The target is a DUF306 domain-containing protein from Neisseria, or possibly one domain of it: MKKALPLLVATLLPACSTSIPPTGLTGVWQVQEVGQISPENLTTIEFESNEHRFYTRGGCNNMFGKYREHKGTLKMFDTITTLKACKSSLMNLDDRLSAAFENTASYQISGQHLEIRNAQGQILIKAIKAADK

The starting binder is a nanobody (VHH): QVQLAESGGGLVQPGGSLRLSCSASGGTDEIAYMGWYRQAPGKQRELVASIIGSSSGYTNYADSVKGRFTISRDNVEKRVYLEMNNLKPEDTAVYYCNALTFGGNYWGQGTQVTVSS

Here is the predicted structure of the unmutated complex.
Amino acid sequence: MKKALPLLVATLLPACSTSIPPTGLTGVWQVQEVGQISPENLTTIEFESNEHRFYTRGGCNNMFGKYREHKGTLKMFDTITTLKACKSSLMNLDDRLSAAFENTASYQISGQHLEIRNAQGQILIKAIKAADK
Amino acid sequence: QVQLAESGGGLVQPGGSLRLSCSASGGTDEIAYMGWYRQAPGKQRELVASIIGSSSGYTNYADSVKGRFTISRDNVEKRVYLEMNNLKPEDTAVYYCNALTFGGNYWGQGTQVTVSS
Repeated sequence: MKKALPLLVATLLPACSTSIPPTGLTGVWQVQEVGQISPENLTTIEFESNEHRFYTRGGCNNMFGKYREHKGTLKMFDTITTLKACKSSLMNLDDRLSAAFENTASYQISGQHLEIRNAQGQILIKAIKAADK
Repeated sequence: QVQLAESGGGLVQPGGSLRLSCSASGGTDEIAYMGWYRQAPGKQRELVASIIGSSSGYTNYADSVKGRFTISRDNVEKRVYLEMNNLKPEDTAVYYCNALTFGGNYWGQGTQVTVSS
């Protein structure tokens, strides 16, 4: 007559994200937030360093432009866009992205996370590094 | 000014295939985006497929053509192709090439695709 209490070993899930070496701004970022809005669709920004272009898959439309960066400063400008009509939530996301691009002042990368901020230091965009395609 | 020229349209039976081609000429502008739109009689022009000009080469397709149509590009010759397989009567439309460049937004004259027995 002996109680055997099973030892429940709680396995700690390893939360190891596979840290990739910092690649700077160049590459594809999946947008997590624009202001306080989370995209309902796959929304991405690519920064391409050969010609200093950015390429965005937005809510409804694609947006493209130029950028310059220097030691954490960021300006995005000369934006052009496709002209599709979609439901209002997707169009609103495009408007927010366009406004965010016009107000960029800086960026900061921590691991796979990107934050883009305005001149007042407020976060305009949060994104996570996507796999290259 | 960039000029777009489409080719490859025509009359085909249901279940058949066509390959549309679009070439861009006349400019030095970098192309940010190329795509195919279509307009059937009495309908609004709609996106069929598009491809971004960057190295990522992201593509988009209308739901009605996914799995049947494939967009591709040749950056060297500034061409985009639309492989259309398993064509259906509802694919009948004028197909327009579109190029968005950093110097302007351009449209081709269109090429007729007719799917009929």

The site is a face of target strands carrying aromatic Tyr55 and Phe64, acidic Glu46 and Glu48, and basic Arg53 and Arg57, with Ile80 and Thr82 in a loop. Nanobody residues are numbered sequentially along the chain. Every structure and outcome here is predicted by computation, and none is measured.

Problem: What happens when the binder's CDR2 tyrosine 58 is changed to phenylalanine?

Solution: The calculation disfavors it. Tyr58 rests against target Val28, Arg57 and Lys133, but the variant cannot be placed reliably, so contacts offer no explanation. The starting design remains the current lead.

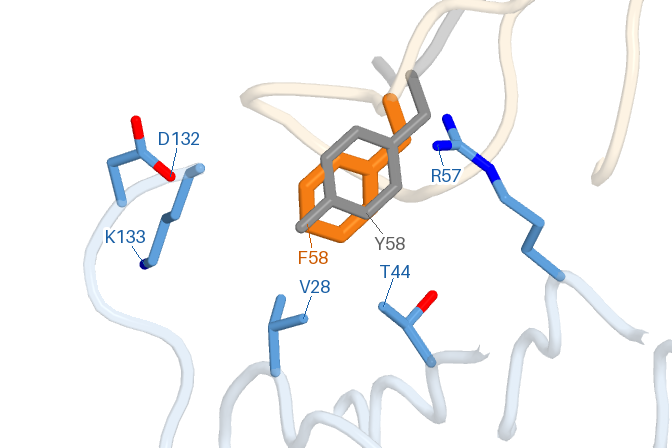
Tyrosine 58 (old side chain, gray) to phenylalanine (new, orange), with target Val28, Arg57 and Lys133 among the residues in blue. In every panel, a dashed line is a polar contact in that particular model; the text counts only contacts that most of the models share.

Problem: How does glycine 53 to glutamate, in CDR2, fare?

Solution: It is strongly favored and becomes the current lead. Either residue only grazes target Tyr55, so the effect may be indirect, perhaps through a less flexible loop. Binder Asp29 and Ser56 gain backbone hydrogen bonds to target Arg53 and Glu46, respectively. Binder Glu30 loses its hydrogen bond to Tyr55 but escapes the like charge of target Glu48.

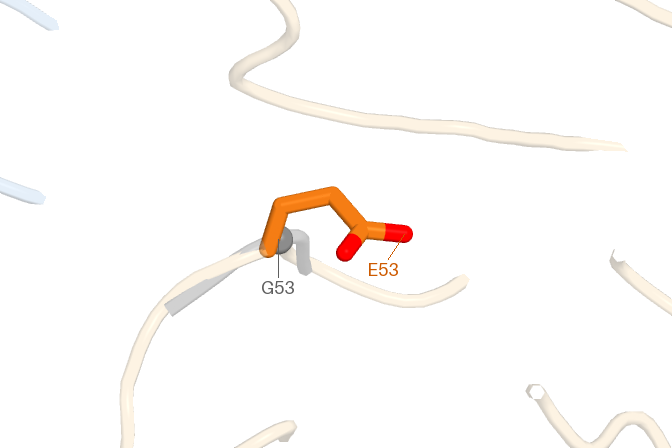
Glycine 53 to glutamate, with no target residue near enough to draw.

Problem: What about alanine 32 to leucine in CDR1, together with tyrosine 58 to phenylalanine?

Solution: The calculation favors the pair, and both edits enter the current lead. Ala32 reached only target Phe64, whereas Leu32 also meets Arg53, Tyr55 and Ile80, plausibly filling out a hydrophobic patch. Phe58 keeps the tyrosine's partners and adds target Thr44, while binder Phe102 leaves Phe64. Since Phe58 was previously tried on a different background, neither edit can take sole credit.

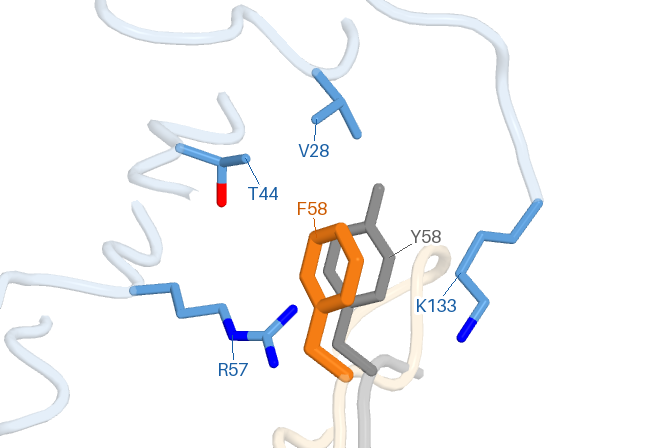
Tyrosine 58 to phenylalanine, beside target Val28, Thr44, Arg57 and Lys133.

Problem: Suppose leucine 32 goes to asparagine and CDR2 serine 56 to tyrosine. What follows?

Solution: This variant is strongly disfavored, and no dependable model of its binding emerges. Asparagine puts a polar amide where leucine covered the hydrophobic patch, and tyrosine puts a bulky ring where serine hydrogen-bonded to target Glu46. Either could be responsible.

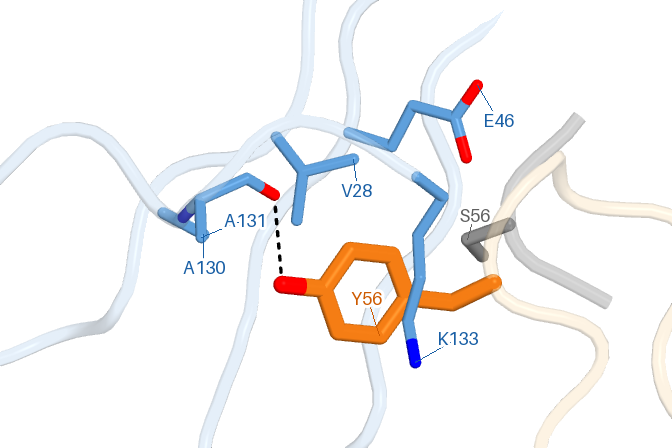
Serine 56 to tyrosine, near target Val28, Glu46 and Lys133.

Problem: What does serine 55 to proline do in CDR2?

Solution: Proline is favored and joins the current lead. Ser55 made hydrogen bonds with target Glu46 and Glu48; Pro55 simply leans on Glu48, and binder Phe58 lets go of Thr44. Proline restricts the backbone, so a better-held loop may outweigh the lost bonds.

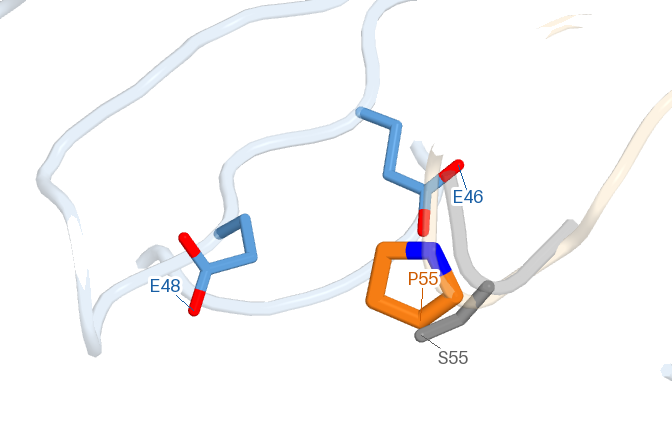
Serine 55 to proline, beside target Glu46 and Glu48.

Problem: How does the calculation judge CDR3 phenylalanine 102 to methionine?

Solution: It disfavors the edit. Phe102 lies against target Arg53, Gly65 and Lys66, while Met102 turns to Asp78 and Ile80. A flat ring may cover the exposed backbone at Gly65 better than a flexible chain can.

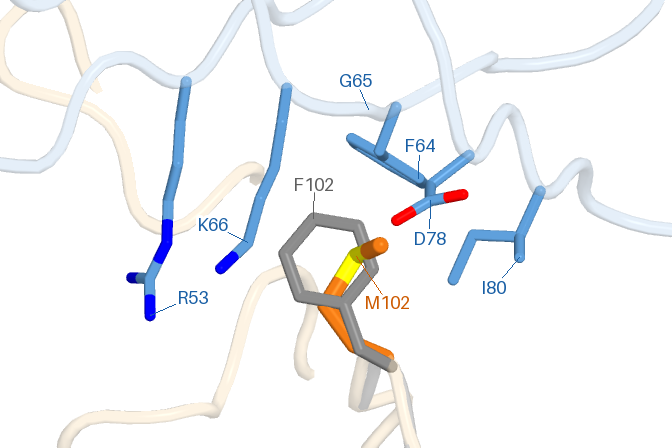
Phenylalanine 102 to methionine, among target Arg53, Gly65, Lys66, Asp78 and Ile80.

Problem: And CDR1 tyrosine 33 to phenylalanine, combined with phenylalanine 102 to tryptophan?

Solution: The combination is heavily disfavored. Phe33 keeps the tyrosine's contacts with target Phe64 and Thr82. Trp102 holds Gly65 and Lys66 and adds Phe64 and Ile80, but loses Arg53, while binder Leu32 parts from Arg53 and Tyr55. The larger ring may disturb neighboring packing, though the edits are not separated.

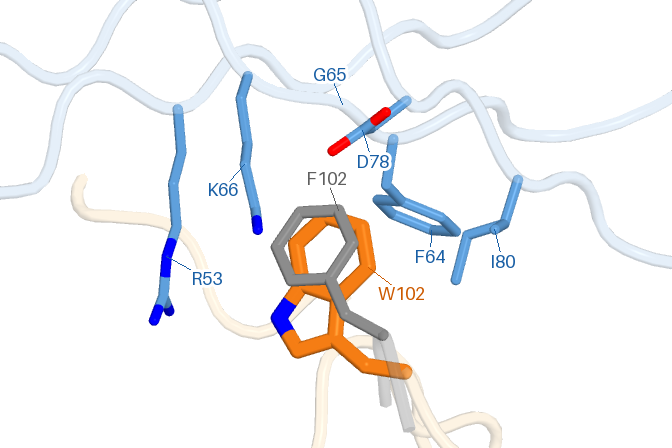
Phenylalanine 102 to tryptophan, among target Arg53, Phe64, Gly65, Lys66 and Ile80.

Problem: What is the effect of serine 54 to threonine in CDR2?

Solution: The calculation strongly disfavors threonine. It preserves serine's hydrogen bond to target Glu46 and contact with Tyr55, and adds packing against Glu46. However, binder Ile52 loses target Arg57 and Asn62, suggesting that the extra methyl group nudges the loop out of place.

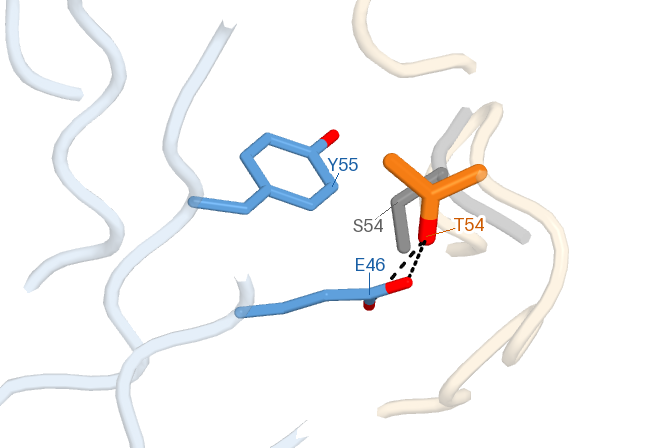
Serine 54 to threonine, beside target Glu46 and Tyr55.

Problem: Where does glutamate 30 to leucine, in CDR1, leave the design?

Solution: About level, so the current lead stays. A salt bridge to target Arg53 gives way to packing against that arginine, which binder Asp29 and Leu32 no longer contact. Binder Leu47, in the framework, and Phe102 pick up target Lys84 and Ile80, respectively. These changes may offset one another.

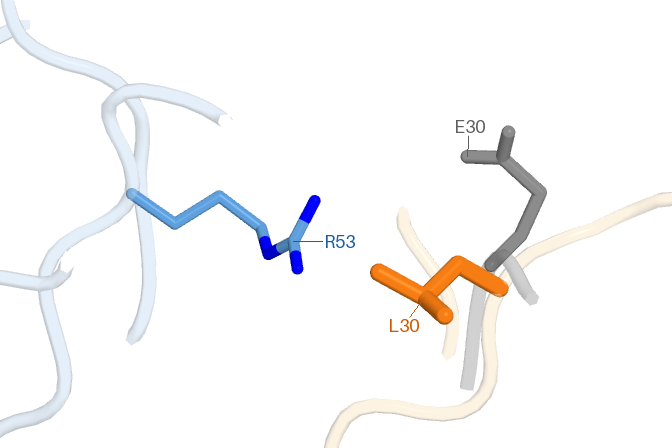
Glutamate 30 to leucine, beside target Arg53.

Problem: What of its CDR1 neighbor, aspartate 29 to tyrosine?

Solution: The calculation is indifferent, and the edit is not kept. Both residues hydrogen-bond to target Arg53 through the backbone, which probably explains why such different side chains serve equally.

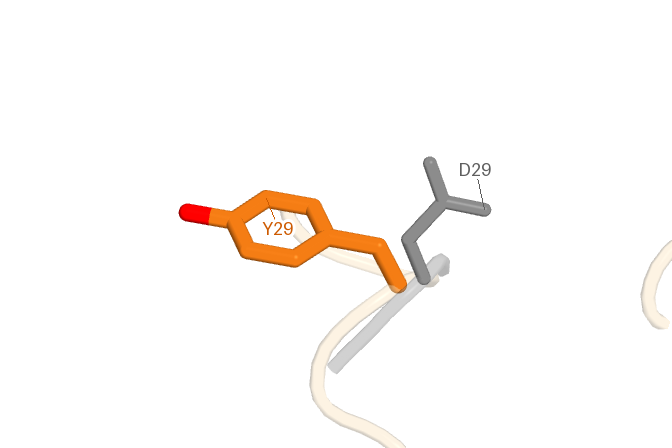
Aspartate 29 to tyrosine, with no target residue within drawing range.

Problem: How do phenylalanine 58 to isoleucine and CDR3 threonine 101 to alanine fare together?

Solution: The pair is neither favored nor disfavored, and neither edit is kept. Ile58 trades target Val28 and Arg57 for Thr44, and binder Ile52 also loses Arg57. Position 101 only brushes target Ile80 either way. New packing may compensate, as binder Tyr33, Leu47 and Leu100 reach target Asn62, Lys84 and Thr82, respectively.

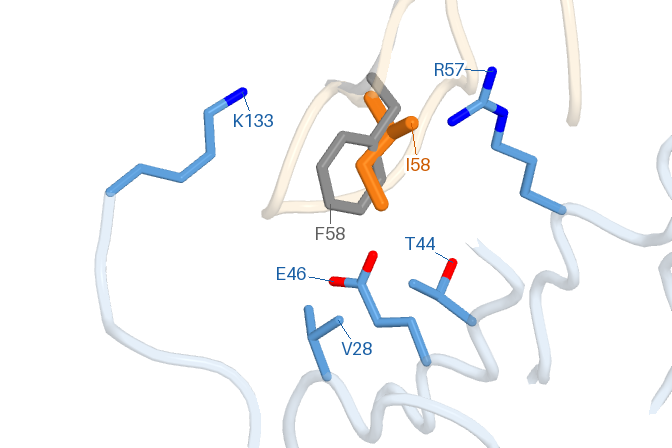
Phenylalanine 58 to isoleucine, near target Val28, Thr44 and Arg57.

Problem: What happens with tyrosine 33 to glutamate?

Solution: The outcome is essentially unchanged, and Tyr33 stays. Glu33 still touches target Phe64 and exchanges Thr82 for a hydrogen bond to Asn62. That bond may balance the packing lost by binder Leu32, at target Arg53 and Tyr55, and Ile52, at Arg57.

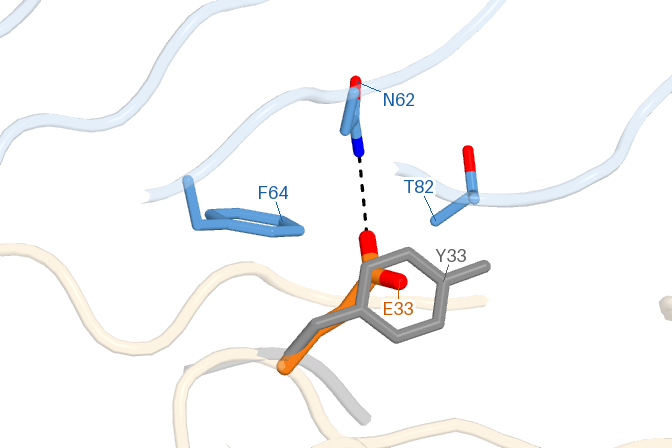
Tyrosine 33 to glutamate, among target Asn62, Phe64 and Thr82.

Problem: What does the calculation make of phenylalanine 102 to histidine?

Solution: Histidine is disfavored by a wide margin. It retains target Gly65 and Lys66 and reaches Asp78 and Ile80, but leaves Arg53. Binder Asp29 loses its bond to Arg53, and Leu32 loses target Tyr55. A smaller, more polar ring seems a poor substitute here.

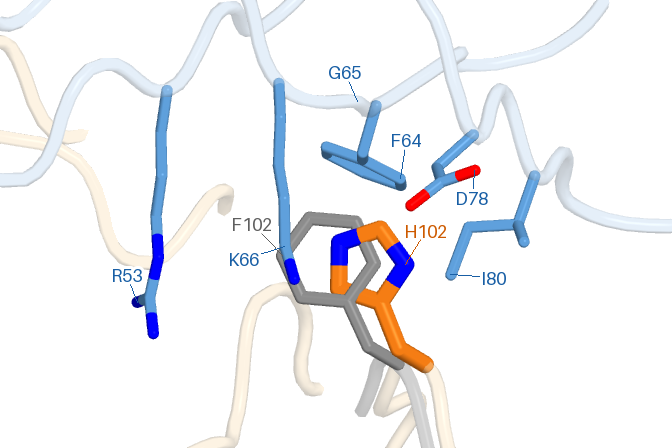
Phenylalanine 102 to histidine, among target Arg53, Gly65, Lys66, Asp78 and Ile80.

Problem: And phenylalanine 102 to threonine?

Solution: It is disfavored, though less severely. Thr102 only skims target Arg53 and Ile80, apparently too short to cover Gly65 and Lys66. Binder Leu32 loses target Tyr55 and Ile80, Asp29 loses its backbone bond, and Glu30 approaches the like charge of target Glu51.

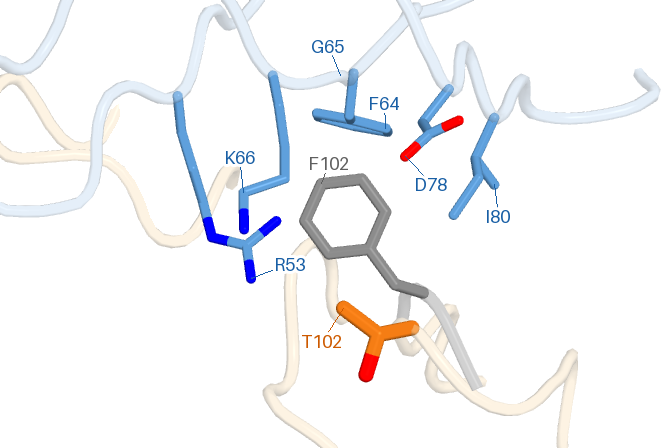
Phenylalanine 102 to threonine, near target Arg53, Gly65, Lys66 and Ile80.

Problem: What comes of aspartate 29 to glutamate with tyrosine 33 to valine?

Solution: The calculation strongly disfavors this variant. Glu29 loses the backbone bond to target Arg53 and finds no lasting partner, while Val33 keeps Phe64 but not Thr82. Binder Leu32 and Ile52 lose target Tyr55 and Arg57, respectively. Both positions tolerated other substitutions, and the cost cannot be assigned to either edit.

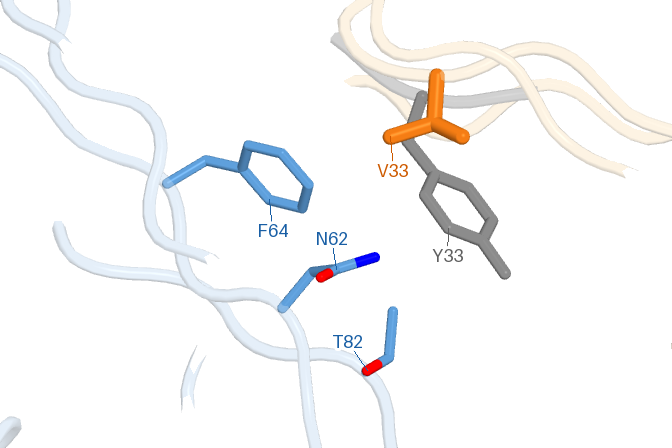
Tyrosine 33 to valine, among target Asn62, Phe64 and Thr82.

The best design carries alanine 32 to leucine, glycine 53 to glutamate, serine 55 to proline and tyrosine 58 to phenylalanine. It is strongly favored over the start, with a confidently predicted interface.

Its sequence is: QVQLAESGGGLVQPGGSLRLSCSASGGTDEILYMGWYRQAPGKQRELVASIIESPSGFTNYADSVKGRFTISRDNVEKRVYLEMNNLKPEDTAVYYCNALTFGGNYWGQGTQVTVSS

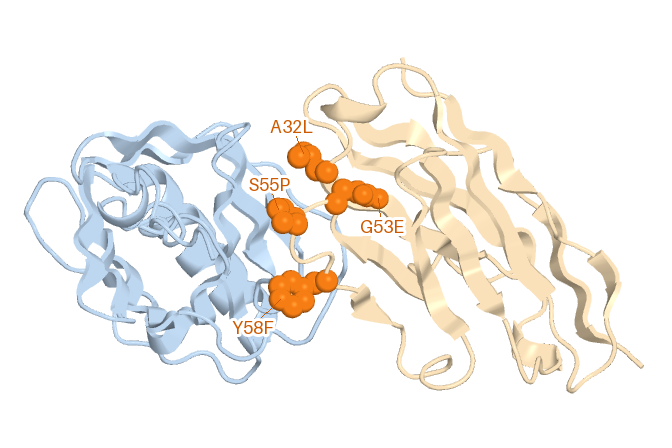
The final complex, with the target pale blue, the binder pale orange and the side chains that differ from the start as orange spheres.

For this target, the predictions favor hydrophobic side chains around its Tyr55, Phe64 and Ile80, supplied by binder Leu32, Ile52 and Leu100. They prefer phenylalanine at binder position 102, against target Arg53, Gly65 and Lys66, over methionine, histidine or threonine. In CDR2 they favor small serines at 54 and 56, hydrogen-bonding to target Glu46, with glutamate at 53 and proline at 55 possibly shaping the loop.

Binder positions 29, 30 and 33 each accept a very different side chain, and the preference at 58 appears to depend on context. The predictions advise against threonine at 54 and against the pairs Asn32 with Tyr56, Phe33 with Trp102, and Glu29 with Val33.